Engineer: This site on an FAD/NAD(P)-binding domain-containing protein mixes greasy methionines and leucines with charged side chains, across strands and helices. How does a minibinder cover the nonpolar parts without stranding charges away from water?

The target sequence is MDEFKCEVLIIGSGPAGLSAGIFCARVNRDVIILDGKELSALEKLKEIQNWPGEIDIKGKHLLKKFRDHVESYSENVRIIKGDVISLMLGMGVNMISTRTATITADVVIIAIGRGNRKEIIKGEESLLGFGVSYCPLRDHPLYKDKVVYMYGKDEEMLEEALILKESGCIVNVITDVGIEELPEKVNEVKQADIEVIENMEVIEAVANDEGIIQKIICKSTKPGSVENEEITEFELNCLFILSHISSNSIFKKAGIELDDKGNIFVDEEQKTNLNGVYAAGDCTGGLFQVVFATAEGARAGLSACKYLRQLKKE

The starting binder is MTKFEKKSERHLNSIASDIRVIKKLLEIYKETKSKKNRKQVLDFMLDVVYKLNFNILKFRLQIKNHLKQ

Here is the predicted structure of the unmutated complex.
Amino acid sequence: MDEFKCEVLIIGSGPAGLSAGIFCARVNRDVIILDGKELSALEKLKEIQNWPGEIDIKGKHLLKKFRDHVESYSENVRIIKGDVISLMLGMGVNMISTRTATITADVVIIAIGRGNRKEIIKGEESLLGFGVSYCPLRDHPLYKDKVVYMYGKDEEMLEEALILKESGCIVNVITDVGIEELPEKVNEVKQADIEVIENMEVIEAVANDEGIIQKIICKSTKPGSVENEEITEFELNCLFILSHISSNSIFKKAGIELDDKGNIFVDEEQKTNLNGVYAAGDCTGGLFQVVFATAEGARAGLSACKYLRQLKKE
Amino acid sequence: MTKFEKKSERHLNSIASDIRVIKKLLEIYKETKSKKNRKQVLDFMLDVVYKLNFNILKFRLQIKNHLKQ
């Protein structure tokens, strides 16, 4: 079944999220941890020297210890893969949608980390809604019989390319890696007569005179290439950017207050402006260290559990 | 059960789930009085409708691929 219900939904599986999960699970709460597809900042670190209790440890190994601890509460904790695509928060009910699931929760803890939401492609933000999109699911009907480029490198992007072609889009896949680095699904994409453009980084989206996307400017990423000689342009109607980037802006749309730097604003108990919604770790703009993210996750978990006791008159 | 039958049931289960969620959201909308909150319910409902459409397209593609065999 693609519908889930829980007492505590934790969005993010980095140190803050896993810590929050431990603290909720150990007091017998029903917990779902939503595990995104992007690696956490901790997983990307080769060595950690500032975690008391470990002299040196690889970030992946430290995160594995956290995950193993959470999984020791397997009767209380379910870990579900997926990125949040839509939310409804603070309405007496919290509902969150991923591509494959809808989750209803009494309490939500936001622990998505720092997120690397920066404009990677020149012109990206100014063309959102005018030929740049992060969501083929929502926007593909606008481009029936139109030329679209799917920019990414994971299996989900390849699946979406096939579906968009079925829906009537003229689909191209463009990726900054070689075809041999793509999932095997790429073979099905090629068999469907979808052009796959390998070793090509999109560096700029260019508007026409009406402020609508006209073309993308690309640079070769092939090893040993001469960059200036490898500039290529493609005309298109839509660029779908499918390097999934968790960002605080999706929570702002759901009514979560952000500070002037785009961080989720929380009080001393990790509470957001919405009742039953907490946030912890780098998404709140703290000190960006594992020990602080872990401590904030623990506090958010404790605050969530206190709220649940009051909500359920325990 | 065949591979096609298992995958078809998964697609239909996803479609049915989306419809159930939309029905729940309509009930929440009926009980929501705030103009701001009613808009948030409708915005979320619309996103679930987009998801439903995408799941229908997945199932359509599955059937068409099977018919080619």
């Amino acid at each position: 079944m693609d519908e889930f219900k829980c007492e505590v939904l934790i969005i993010g599986s980095g140190p803050a999220g896993l810590s929050a999960g431990i603290f909720c699970a150990r007091v017998n709460r029903d917990v779902i941890i939503l595990d995104g597809k992007e690696l956490s900042a901790l997983e990307k670190l080769k060595e950690i020297q500032n975690w008391p209790g470990e002299i040196d440890i690889k970030g992946k190994h430290l995160l594995k210890k956290f995950r193993d601890h959470v999984e020791s509460y397997s009767e209380n904790v379910r870990i579900i893969k997926g990125d949040v695509i839509s939310l409804m928060l603070g309405m007496g009910v919290n509902m969150i949608s991923t591509r494959t699931a809808t989750i209803t929760a009494d309490v939500v803890i936001i622990a998505i980390g720092r997120g690397n939401r920066k404009e990677i492609i020149k012109g990206e933000e100014s063309l959102l809604g005018f030929g740049v999109s992060y969501c083929p699911l929502r926007d593909h009907p606008l481009y029936k019989d139109k030329v679209v480029y799917m920019y990414g490198k994971d299996e989900e992007m390849l699946e979406e390319a096939l579906i968009l072609k079925e829906s009537g889009c003229i689909v191209n896949v463009i990726t900054d890696v070689g075809i041999e680095e793509l999932p095997e699904k790429v073979n099905e994409v090629k068999q469907a007569d979808i052009e796959v453009i390998e070793n090509m980084e999109v560096i700029e989206a260019v508007a026409n005179d009406e402020g609508i996307i006209q073309k993308i400017i690309c640079k070769s990423t092939k090893p040993g290439s001469v960059e200036n000689e490898e500039i290529t342009e493609f005309e298109l109607n839509c660029l779908f950017i499918l390097s999934h980037i968790s960002s605080n802006s999706i929570f702002k749309k759901a009514g979560i207050e952000l500070d002037d730097k785009g961080n989720i604003f929380v009080d001393e108990e990790q509470k957001t402006n919405l009742n039953g919604v907490y946030a912890a770790g780098d998404c709140t703009g703290g000190l960006f260290q594992v020990v602080f993210a872990t401590a904030e996750g623990a506090r958010a978990g404790l605050s969530a559990c206190k709220y649940l006791r009051q909500l359920k008159k325990e | 059960m065949t591979k096609f039958e298992k995958k078809s049931e998964r697609h239909l289960n996803s479609i049915a789930s989306d419809i159930r969620v939309i029905k729940k959201l309509l009930e929440i909308y009926k009980e929501t009085k705030s103009k701001k909150n009613r808009k948030q319910v409708l915005d979320f409902m619309l996103d679930v409708v987009y998801k439903l459409n995408f799941n229908i397209l997945k199932f359509r593609l599955q059937i068409k691929n099977h018919l080619k065999q």

Analyst: It starts with two helices, the first against the target's strands and the second stretching from those strands to a helical patch. All structures and outcomes here are computed, with no experimental check. Each variant is compared with the reference, the best design so far.

Engineer: The binder's second helix takes serine in place of Asn37, tryptophan in place of Phe44 and leucine in place of Asp47. The originals respectively touch target Met91, cover the strands around Met88 and Met95, and hydrogen-bond to Ser86. What is the impact on binding?

Analyst: Predicted binding strength decreases sharply, and the reference stays. No reliable bound arrangement emerges, so contacts cannot explain the loss or single out a substitution.

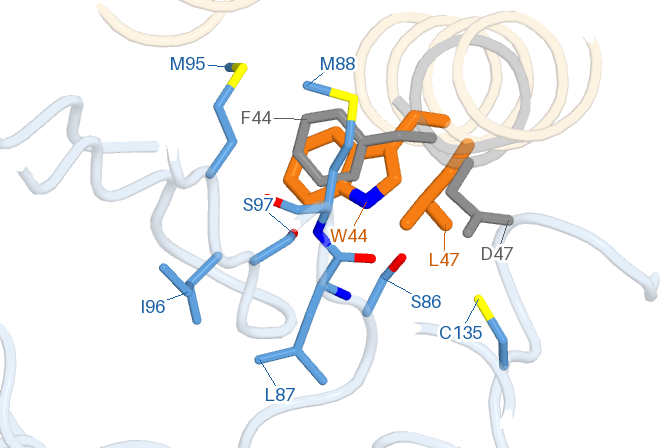
Tryptophan in place of Phe44 and leucine in place of Asp47 near target Ser86, Met88 and Met95, with old side chains gray, new ones orange and target residues blue. Here and below, any dashes link polar atoms that lie close in one sampled model; some don't hold up in repeat predictions, and the text doesn't count them.

Engineer: Binder Phe54 sits against target Leu137, His140, Glu160, Ile163 and Leu164. Is binding better with tryptophan in its place, or not?

Analyst: Better, by prediction, and this becomes the reference. Tryptophan keeps those neighbors and adds target Pro136, so the larger ring probably fills this mostly nonpolar patch more completely. Binder Asn53 and Asn65 also gain hydrogen bonds to target His140 and Glu188.

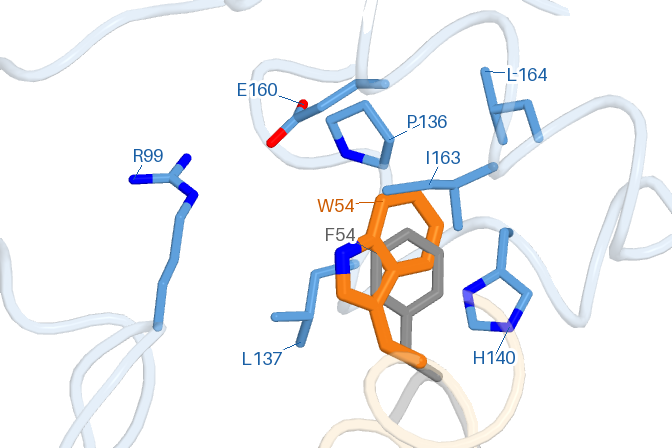
Tryptophan in place of Phe54, among target Pro136, Leu137, His140 and Ile163.

Engineer: Take methionine in place of Asn13, which grazes target Asp2, and isoleucine in place of Val41, which rests on target Met88. Stronger or weaker?

Analyst: Neither; modelled binding is about equal, and the reference stands. Isoleucine also reaches target Met91, while the new methionine only skims the target. The added contact brings no evident benefit.

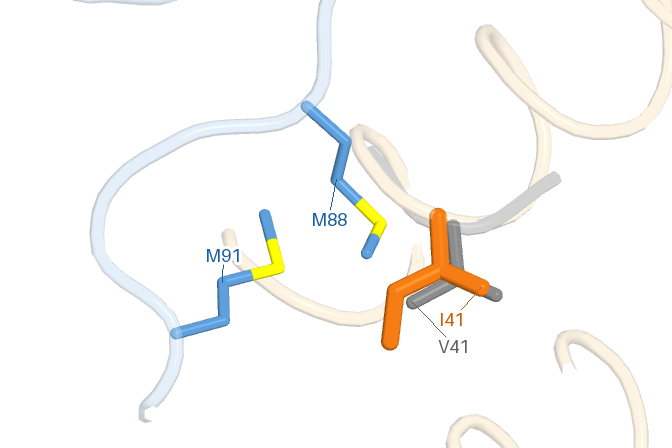
Isoleucine in place of Val41, beside target Met88 and Met91.

Engineer: On the first helix, Ser17 lies against target Glu3, and Ile28 brushes target Met88, Val93 and Met95. What happens with glutamate in place of Ser17 and leucine in place of Ile28?

Analyst: Computed binding strength decreases, so neither is kept. Leucine settles on target Met88, and glutamate hydrogen-bonds to the backbone of target Thr102. However, binder Ser14 loses its hydrogen bond to target Asp2, and binder Arg20 its salt bridge to target Glu3. Extra negative charge may disturb this acidic stretch, though the substitutions are not separated.

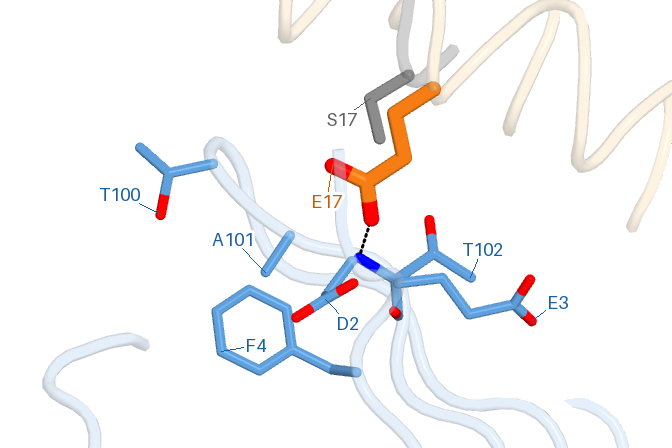
Glutamate in place of Ser17, near target Asp2, Glu3 and Thr102.

Engineer: Is binding better with tryptophan in place of Leu25, which leans from the first helix onto target Met88 and Met95?

Analyst: No, it is predicted to be far worse, and the reference holds. The binder has no dependable placement, leaving no contacts to interpret. The ring may simply be too bulky here.

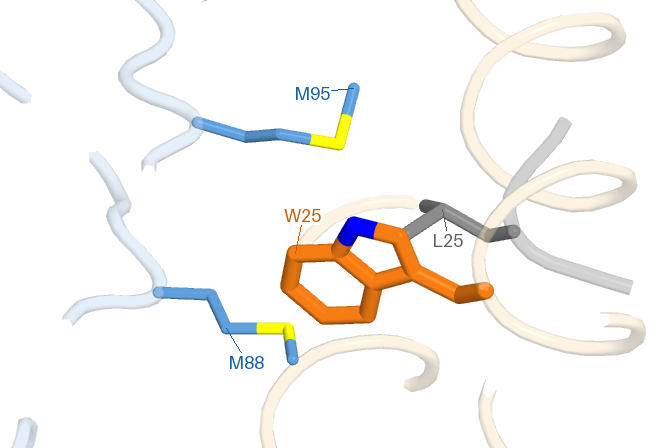
Tryptophan in place of Leu25, with target Met88 and Met95.

Engineer: Consider threonine in place of Ser14, isoleucine in place of Val41 and arginine in place of Asn65. The serine and asparagine hydrogen-bond to target Asp2 and Glu188, and the valine touches target Met88. Stronger or weaker?

Analyst: Weaker in the prediction, so all are dropped. Threonine still bonds to target Asp2, isoleucine adds target Met91, and arginine forms salt bridges with target Glu159 and Glu188. Arginine also approaches the target's positive Lys185, which might offset those gains, but the cause is not isolated.

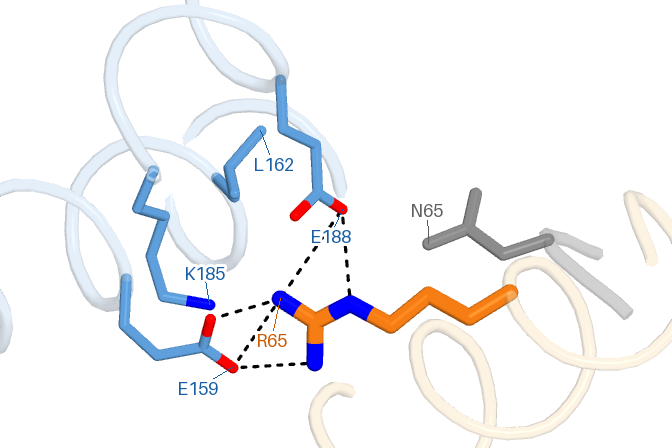
Arginine in place of Asn65, near target Glu159, Lys185 and Glu188.

Engineer: Binder Lys24 forms a salt bridge with target Glu3, and binder Leu25 contacts target Met88 and Met95. How do glutamate in place of Lys24 and valine in place of Leu25 affect binding?

Analyst: Predicted binding strength increases, and both join Trp54 in the reference. Glutamate gives up the salt bridge and valine retains only target Met95, but binder Ile28 now rests on target Met88 and Val93, and binder Val41 reaches target Met91. A smaller side chain may let its neighbors settle closer, although neither substitution can take sole credit.

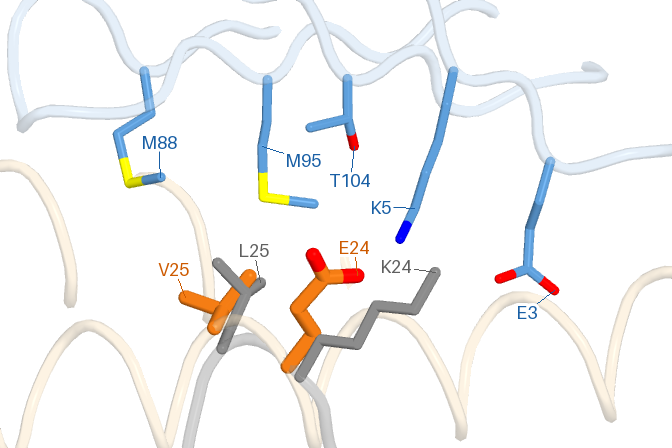
Glutamate in place of Lys24 and valine in place of Leu25, near target Glu3, Lys5, Met88 and Met95.

Engineer: Now glutamate in place of Arg20, isoleucine in place of Leu57 and methionine in place of Leu61. The arginine pairs with target Glu3, and the leucines lie along the target helix bearing Leu162 and Ile163. Better, or not?

Analyst: Not better; computed binding is worse, and the reference is unchanged. Isoleucine keeps the same partners and methionine gains some, but glutamate scarcely reaches target Glu3, and binder Ser17 and Asn65 lose hydrogen bonds. Repulsion near Glu3 is one plausible contributor.

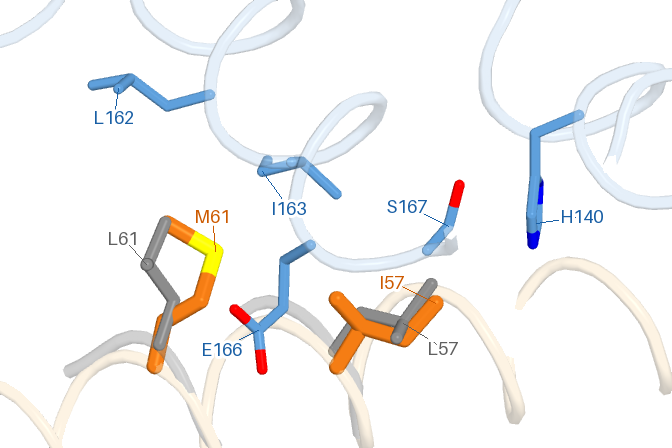
Isoleucine in place of Leu57 and methionine in place of Leu61, along target Leu162, Ile163, Glu166 and Ser167.

Engineer: With tyrosine in place of Lys58, which lies on target Ile163, is binding stronger or weaker?

Analyst: Weaker, as modelled, so lysine stays. Tyrosine keeps that contact and hydrogen-bonds to target Glu159, so the contacts do not explain the decline. Losing positive charge beside an acidic surface may matter.

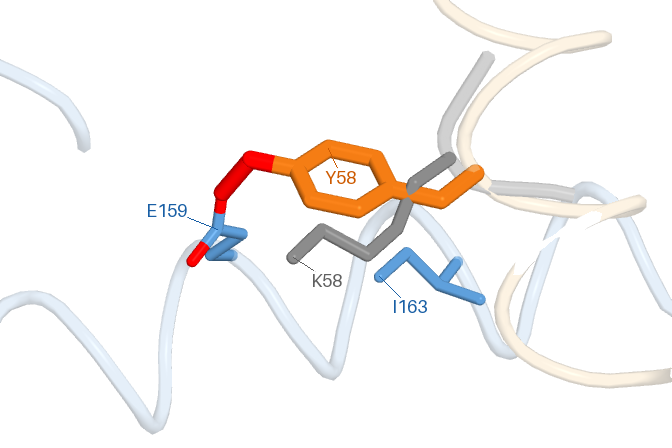
Tyrosine in place of Lys58, beside target Glu159 and Ile163.

Engineer: What is the effect of valine in place of Phe44, whose ring covers target Ser86, Leu87, Met88, Met95 and Ser97?

Analyst: Expected binding strength falls steeply, and phenylalanine is retained. Valine reaches only target Met88. It is nonpolar too, but apparently much too short to span these strands.

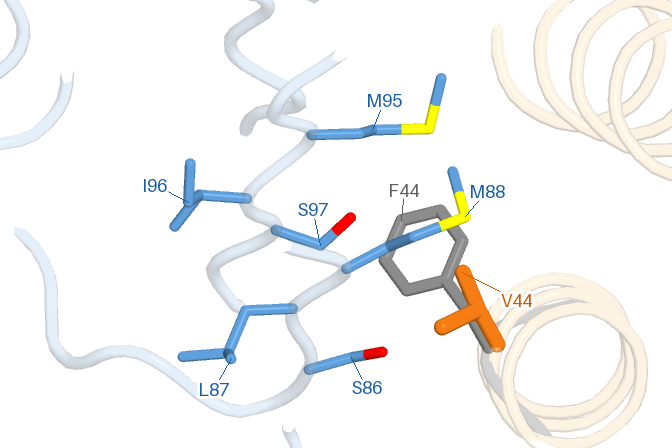
Valine in place of Phe44, with target Ser86, Leu87, Met88, Met95 and Ser97.

Engineer: Take arginine in place of Asn13, lysine in place of Arg20 and tryptophan in place of Phe44. The originals respectively skim target Asp2, pair with target Glu3 and cover those same strands. Is binding better?

Analyst: No, the prediction is far worse, and none is kept. Arginine remains peripheral, lysine preserves the salt bridge and tryptophan still covers the strands, but binder Asp47 loses its hydrogen bond to target Ser86. Both variants with Trp44 fare very badly, suggesting a poor fit, though it never appears alone.

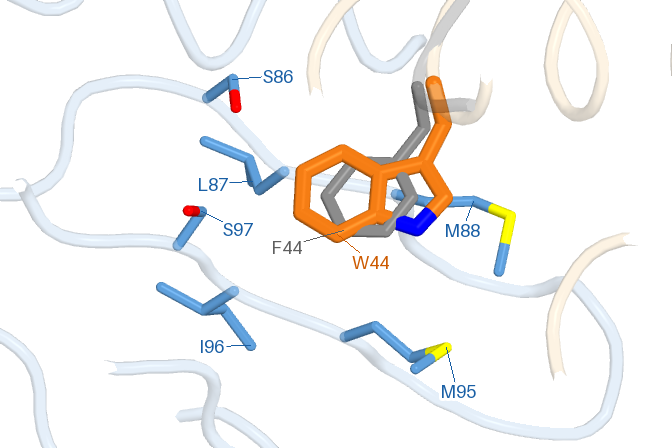
Tryptophan in place of Phe44, with target Ser86, Met88, Met95 and Ile96.

Engineer: And asparagine in place of Arg20, the salt-bridge partner of target Glu3: stronger or weaker?

Analyst: Neither; predicted binding is about level, and the reference keeps arginine. Asparagine hydrogen-bonds to Glu3, so a neutral polar partner seems sufficient.

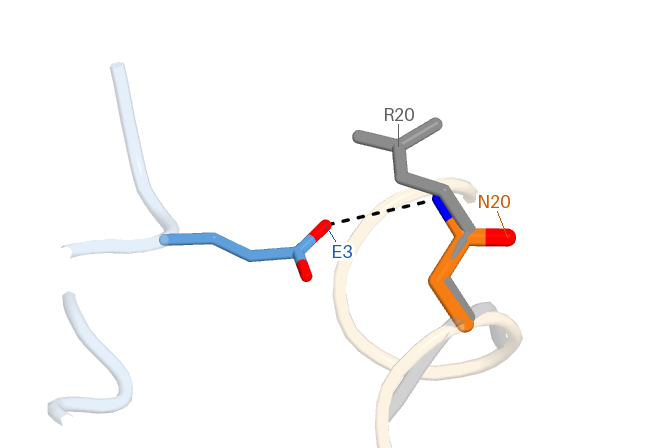
Asparagine in place of Arg20, beside target Glu3.

Engineer: Binder Ser14 hydrogen-bonds to target Asp2, and binder Tyr50 touches target Pro141. Binder Lys51 bonds to the backbone of target Thr98 and Ala101. What comes of alanine in place of Ser14, serine in place of Tyr50 and arginine in place of Lys51?

Analyst: Computed binding strength increases, and all three enter the reference. Alanine meets target Met1, while serine keeps the Pro141 contact and hydrogen-bonds to the backbone of target Arg138. Arginine preserves lysine's backbone bonds, adds a bond to target Thr102 and touches Met1. Its branched tip offers more donors, which may help, but the gain belongs to the set.

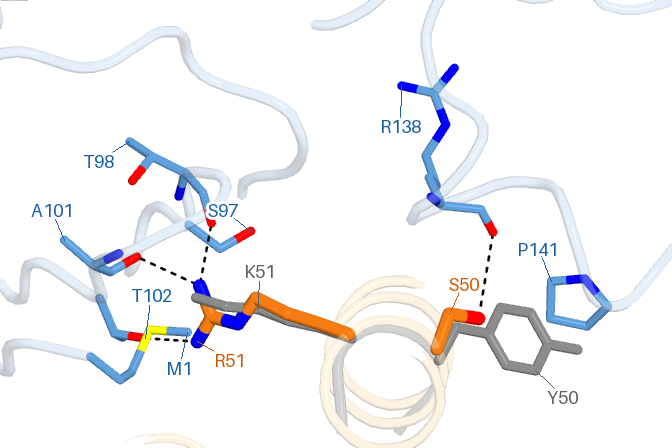
Serine in place of Tyr50 and arginine in place of Lys51, near target Thr98, Ala101, Thr102, Arg138 and Pro141.

Engineer: Is binding better with tyrosine in place of Arg51, which bonds to target Thr98, Ala101 and Thr102?

Analyst: No, modelled binding is worse, so arginine stays. Tyrosine gains contacts with target Ile85, Ser97 and Arg138 and bonds to target Ser86. These probably fail to repay the lost hydrogen bonds and positive charge.

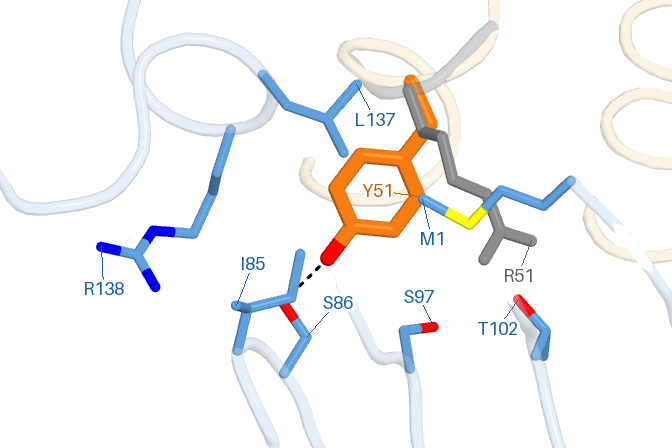
Tyrosine in place of Arg51, among target Ile85, Ser86, Ser97, Leu137 and Arg138.

Engineer: Which design is best overall?

Analyst: The one carrying Ala14, Glu24, Val25, Ser50, Arg51 and Trp54, predicted to bind far better than the start. Its sequence is MTKFEKKSERHLNAIASDIRVIKEVLEIYKETKSKKNRKQVLDFMLDVVSRLNWNILKFRLQIKNHLKQ

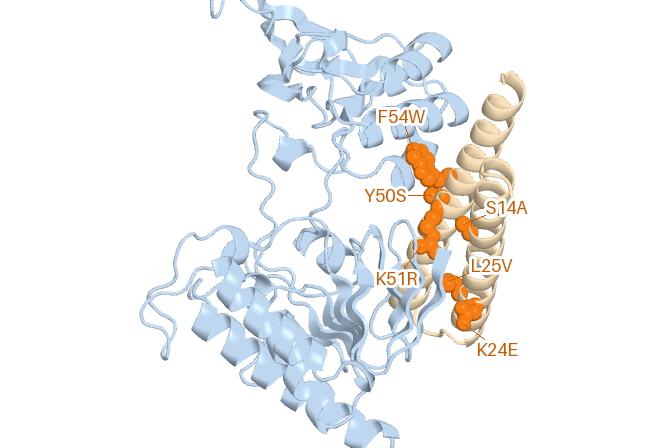
The whole final complex, with the target pale blue, the binder pale orange and side chains that differ from the start as orange spheres.

Engineer: What does this target want from a binder?

Analyst: The predictions favor two aromatic anchors on the binder's second helix: phenylalanine at 44 across the target's strands, and tryptophan at 54 in its helical patch. Between them, they favor arginine over tyrosine at 51, donating hydrogen bonds to the target backbone. Small residues at binder positions 14, 25 and 50 do well, as does glutamate at 24, though only as parts of combinations. Position 20 accepts arginine or asparagine facing target Glu3.

They argue against shrinking binder Phe44 to valine, putting tryptophan at 25 or putting tyrosine at 58. Less certainly, they disfavor tryptophan at 44 and acidic residues at 17 or 20. Extra contacts alone do not ensure better predicted binding; size and charge have to suit each position.